Researcher: The target is a C-type lectin domain-containing protein from Ostreidae, with this sequence: MNGEKNYFGLFFVILAILQTASGHNCYHGWAPYKSHCYYLSTTEVTLKEALEACYNMRADLLEVKDRMEERWLELQFKIRGYVHGVWLGYSDLLQENQFLTISNAEPLNYKHWNSGEPSNTNGREHCVGYSMGTKNWNDCYCTGKLNYVCKK

The starting minibinder is: SKEEKLEKVDLTMLKQLLQLLKLRKKASKQTKALIDNPDASQETKQALFRNIKKVGKTKELLIEMKDIRQEGDPDFDKIDALMKEFDEVMAAN

Modeller: The structures and binding changes here are all computed predictions, not measurements.

Researcher: Would the binder mutation I52->M be likely to compromise its hold on the target?

Modeller: Yes, the predicted hold weakens, so the starting design remains our reference, the best so far. In the binder's second helix, I52 rests against target N104 and A105. Methionine yields no reliable pose, so its contacts are unknown; its longer, more flexible chain may fit poorly.

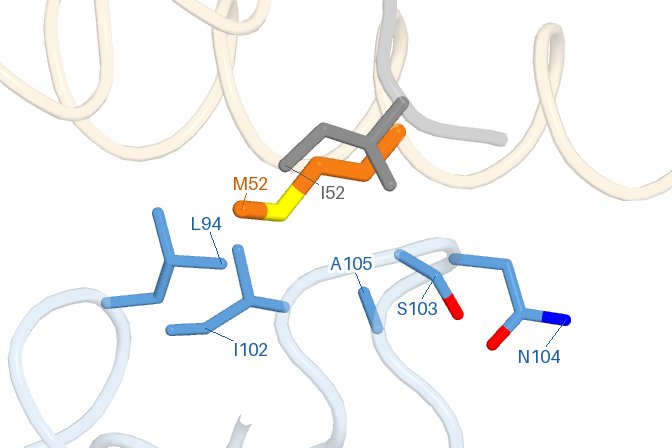
I52->M beside target L94, I102, S103, N104 and A105, with the old side chain gray, the new one orange and target residues blue. Throughout, dashed lines are the polar contacts of just the one model drawn; a bond that most other predictions lack is treated as absent in the text.

Researcher: Would the binder bind better or worse after L11->K?

Modeller: Far better, by prediction, and this variant becomes the reference. In the first helix, leucine lies against target L10, whereas lysine meets target Y7. Nearby binder residues rearrange their contacts, gaining target F8 and losing some packing on I14 and I17. Lysine's long stem can lie along an aromatic ring while its charge stays in water, but with so much changing, the cause is uncertain.

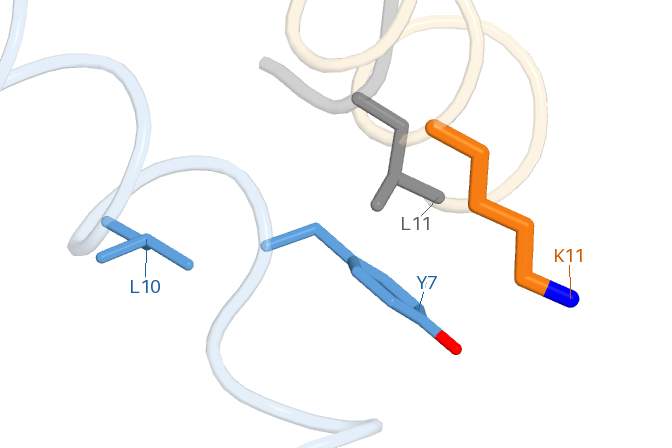
L11->K with target Y7 and L10.

Researcher: Can the S28->L variant out-bind that reference?

Modeller: Yes, by a large predicted margin, so the reference now carries L11->K+S28->L. Serine in the first helix contacts only target Y55, while leucine also reaches L51. The larger side chain probably covers this hydrophobic patch on a target helix more fully. The pose shifts too, bringing binder M13 and L14 against target I14, which may contribute.

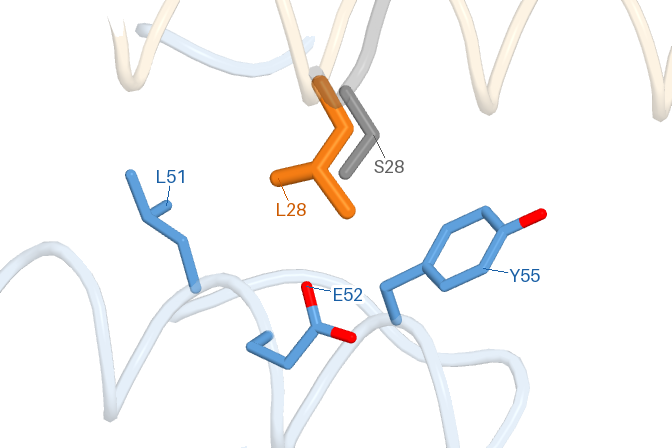
S28->L with target L51, E52 and Y55.

Researcher: Up, down or flat: binding after L61->I?

Modeller: Flat in the prediction, so L61 stays. Neither side chain at this second-helix position keeps a steady contact with the target, which may be why the change of shape matters little.

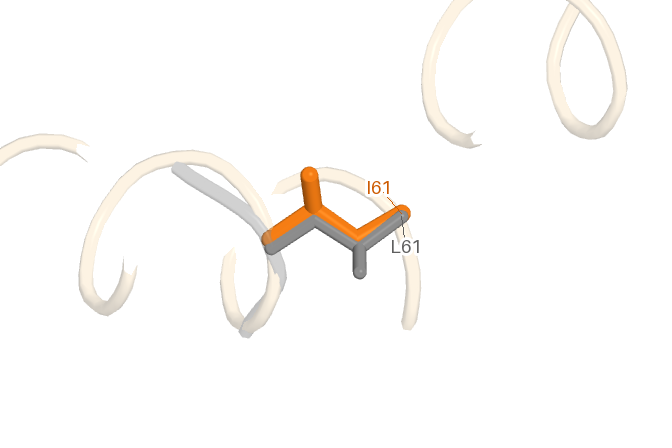
L61->I, with no target residue near enough to draw.

Researcher: Is F49->Y good or bad for binding?

Modeller: Neither, as modelled, and F49 is kept. From the second helix, both rings sit against target L94 and A105. Tyrosine's added hydroxyl finds no new partner, so the shared ring appears to do the work.

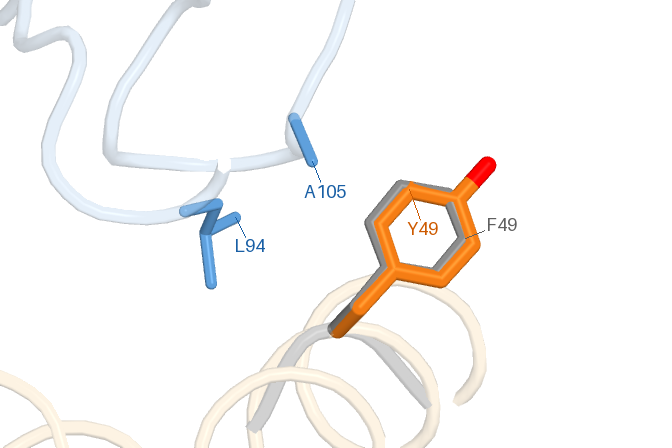
F49->Y with target L94 and A105.

Researcher: Is L28->H likely to loosen the binder's hold?

Modeller: Unlikely; the predicted hold is about the same, and the reference keeps leucine. Histidine preserves the packing against target L51 and Y55 and adds a hydrogen bond to E52. This suggests that reaching across the patch matters more than being strictly hydrophobic.

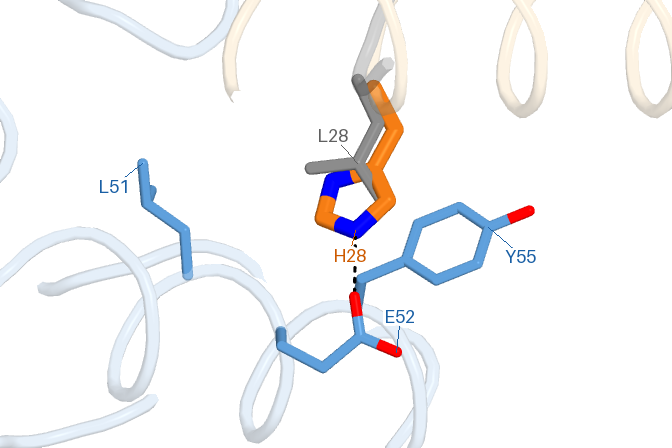
L28->H with target L51, E52 and Y55.

Researcher: Would binding be better or worse after K11->Y?

Modeller: Neither, it is expected to be similar, so lysine stays. In the current pose, binder K11 only grazes target L10, and tyrosine does likewise. A positive charge therefore seems unnecessary here, and the earlier gain may have owed more to replacing leucine.

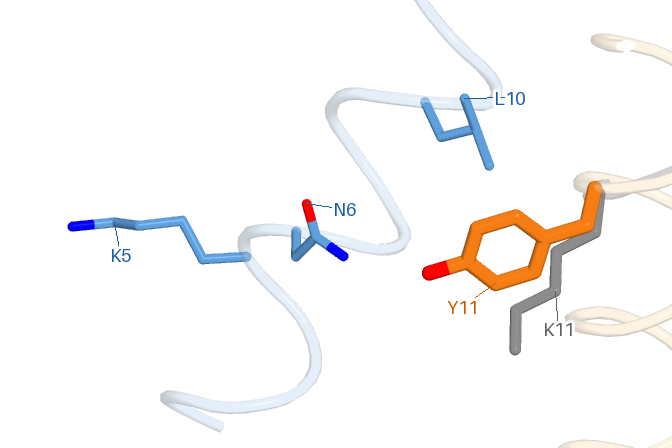
K11->Y with target K5, N6 and L10.

Researcher: Can the L21->Q variant beat the reference?

Modeller: No, the prediction is a tie, and L21 remains. Both side chains reach from the first helix to target I17. Glutamine has a polar tip, but its carbon stem may supply enough of the packing that leucine provides.

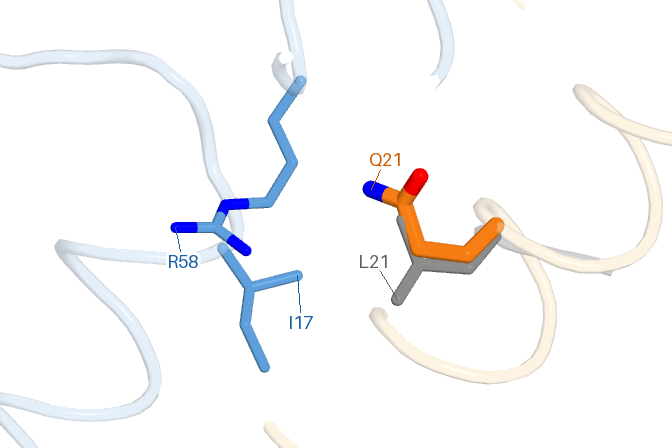
L21->Q with target I17 and R58.

Researcher: Does binding go up, go down or stay flat with L6->F?

Modeller: Computed binding stays flat, so the mutation is left out. Near the start of the first helix, leucine just brushes target Y7, and phenylalanine makes no lasting target contact. Having an aromatic neighbour does not ensure that a new ring stacks on it.

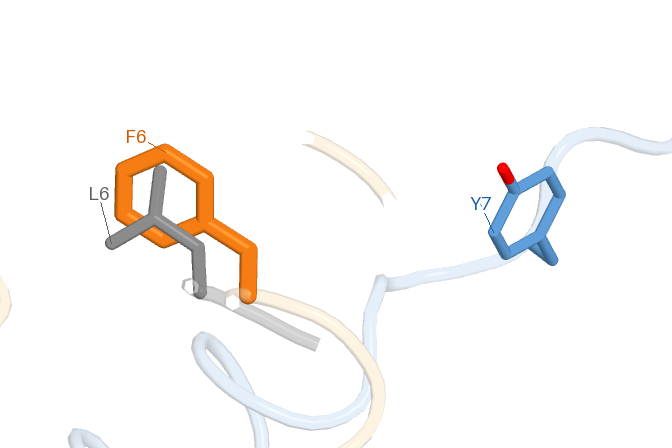
L6->F with target Y7.

Researcher: Good or bad for binding: K53->L?

Modeller: Bad, according to the prediction, so K53 is retained. This second-helix lysine hydrogen-bonds to the backbone of target N104 and A105, lies against A105 and forms a salt bridge with E106. Leucine can make none of those polar bonds and only skims N104. The binder's first helix also loses some packing on target F11, I14 and L18. The target loop, with its backbone oxygens and acidic side chain, seems to favor a positively charged hydrogen-bond donor.

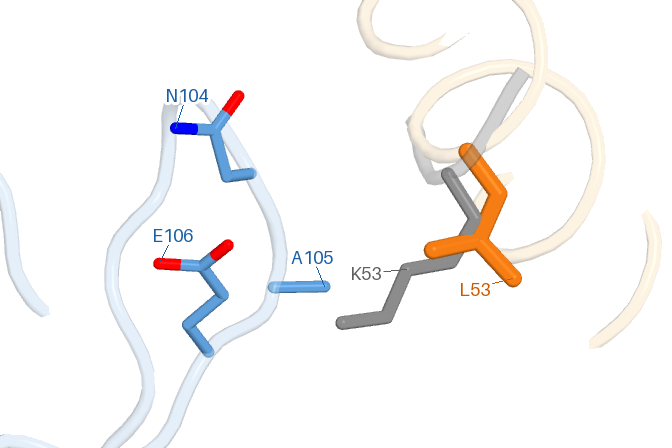
K53->L with target N104, A105 and E106.

Researcher: Would I52->L be likely to compromise the hold on the target?

Modeller: Unlikely; the hold is predicted to tighten, and the reference becomes L11->K+S28->L+I52->L. Leucine meets the same target residues as isoleucine, N104 and A105, while binder K53 loses its hydrogen bond to the N104 backbone. Those contacts do not explain the gain. Since methionine fares worse, shape may be the deciding factor: leucine branches farther from the backbone than isoleucine and is less flexible than methionine.

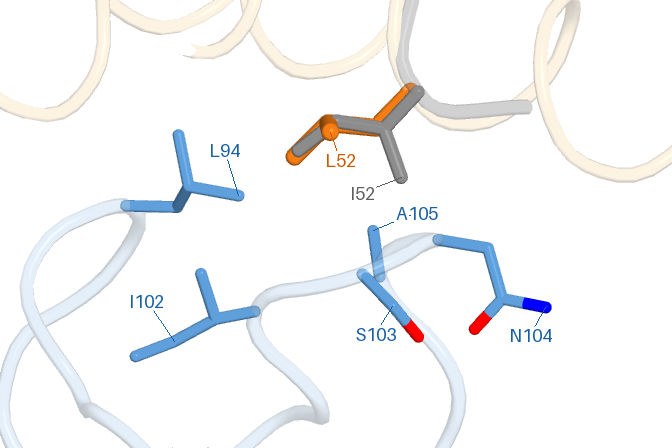
I52->L with target L94, I102, S103, N104 and A105.

Researcher: Would the binder do better or worse with K32->N?

Modeller: Neither, predicted binding is similar, and K32 stays. This first-helix lysine lies against target K48 and forms a salt bridge with target E52. Asparagine keeps the packing but loses the bridge, which perhaps contributes little because water competes for both charges.

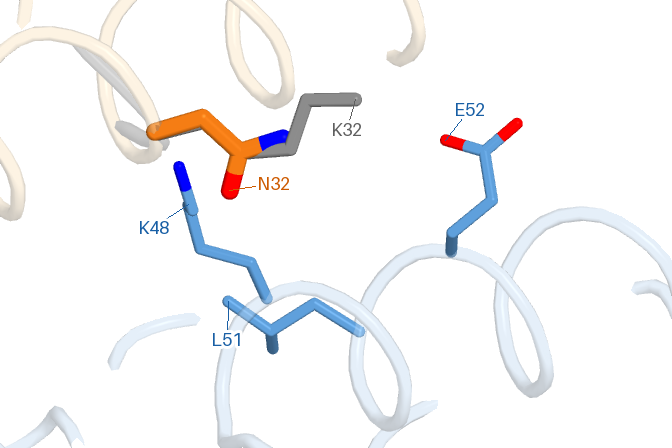
K32->N with target K48, L51 and E52.

Researcher: Can the T12->V variant bind more tightly than the reference?

Modeller: No, they come out level in the model, so threonine is kept. Valine swaps a hydroxyl for a methyl group in the first helix, but neither residue engages the target consistently.

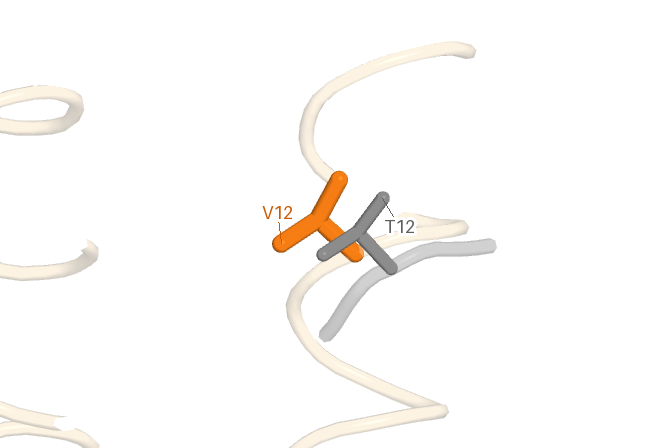
T12->V, with no target residue close enough to show.

Researcher: Up, down or flat after K66->M?

Modeller: Predicted binding is flat, and the reference is unchanged. In the second helix, lysine contacts target F11, L15 and L18, while methionine contacts I14, L15 and L18. Binder I63 also loses touch with target T20. On this hydrophobic surface, lysine probably works through its carbon chain, a role methionine can fill.

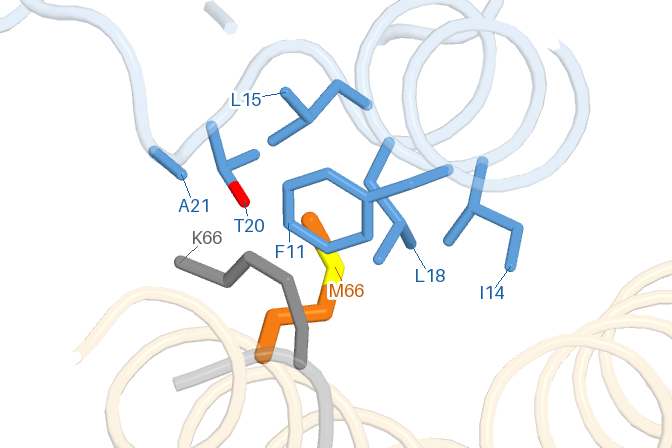
K66->M with target F11, I14, L15, L18, T20 and A21.

Researcher: Is I63->T good or bad for binding?

Modeller: Neither good nor bad, by prediction, so I63 stays. Isoleucine reaches from the second helix to target T20, and the smaller, more polar threonine has no stable target contact. That bit of packing appears dispensable.

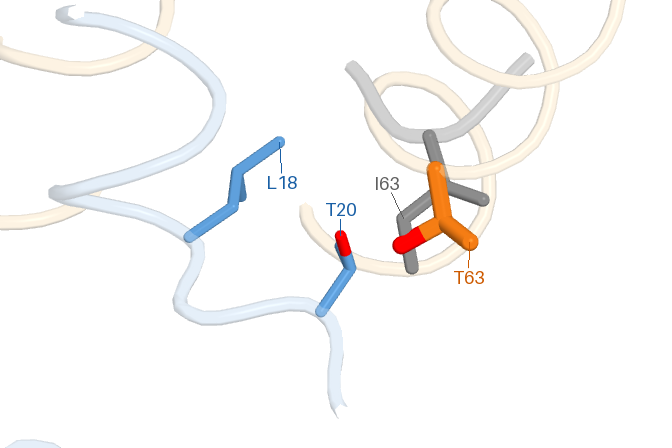
I63->T with target L18 and T20.

Researcher: Is K59->H likely to weaken the hold?

Modeller: Unlikely; the modelled hold is much the same, and lysine remains. From the second helix it makes only glancing contact with target L18 and D60. Histidine grazes L18 alone, and binder I63 picks up packing on that same residue, with no evident benefit.

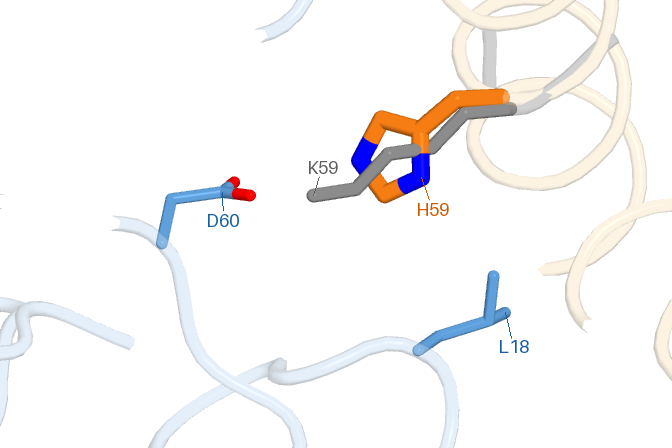
K59->H with target L18 and D60.

Researcher: Better or worse binding after R24->L?

Modeller: Neither, it is predicted to be similar, so R24 is kept. This first-helix arginine rests on target Y55, hydrogen-bonds to the A59 backbone and forms a salt bridge with D60. Leucine retains just a light touch on Y55. Elsewhere, binder K11 gains packing on target L10, and binder I63 loses target T20. The contacts leave the tie unexplained, but it warns that a well-connected residue need not be essential.

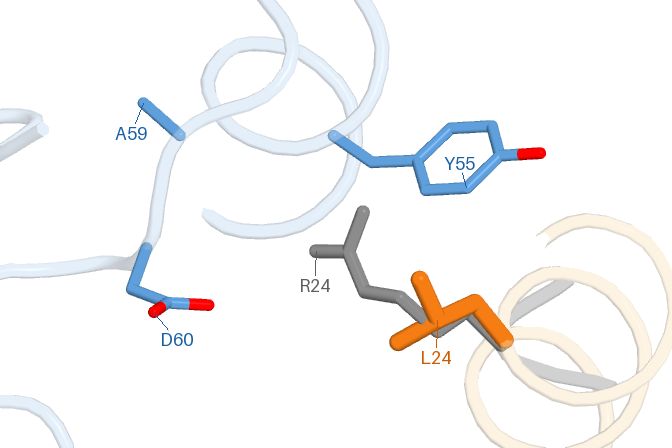
R24->L with target Y55, A59 and D60.

Researcher: Can the V55->D variant out-bind the reference?

Modeller: No, it is predicted to fall far short, and valine stays. Binder V55, in the second helix, only brushes target S103, yet aspartate leaves no dependable pose to inspect. It may put a charge where water cannot easily reach, or unsettle the binder's helix. A residue with little direct contact can still be sensitive to mutation.

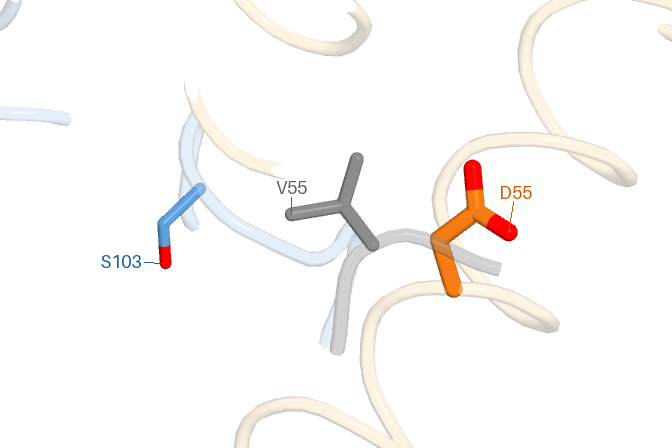
V55->D with target S103.

Researcher: Which design is best overall?

Modeller: The one carrying L11->K+S28->L+I52->L, which has a confidently modelled interface and is predicted to bind far better than the start. Its sequence is: SKEEKLEKVDKTMLKQLLQLLKLRKKALKQTKALIDNPDASQETKQALFRNLKKVGKTKELLIEMKDIRQEGDPDFDKIDALMKEFDEVMAAN

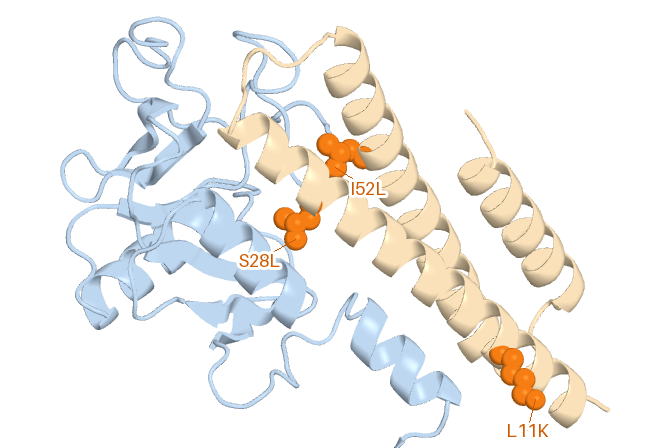
The whole final complex, with the target pale blue, the binder pale orange and the side chains that differ from the start as orange spheres.

Researcher: What does this target want from a binder?

Modeller: The predictions favor a helical binder that spans three target surfaces. On the hydrophobic helix from target L10 to L18, binder M13, L14, L17, L21 and L62 supply nonpolar packing, joined by lysine or methionine at 66. At binder position 11, lysine is strongly favored over leucine, and tyrosine serves about as well as lysine.

On the target helix bearing L51 and Y55, binder position 28 does best with a side chain large enough to reach both, such as leucine or histidine. The nearby salt bridges from binder R24 and K32 can each be given up at little predicted cost.

At the target loops around L94 and N104 to E106, the predictions favor leucine at binder position 52 and lysine at 53, with either phenylalanine or tyrosine at 49. They argue against methionine at 52, against trading the polar bonds of K53 for leucine, and especially against aspartate in place of the nonpolar valine at 55.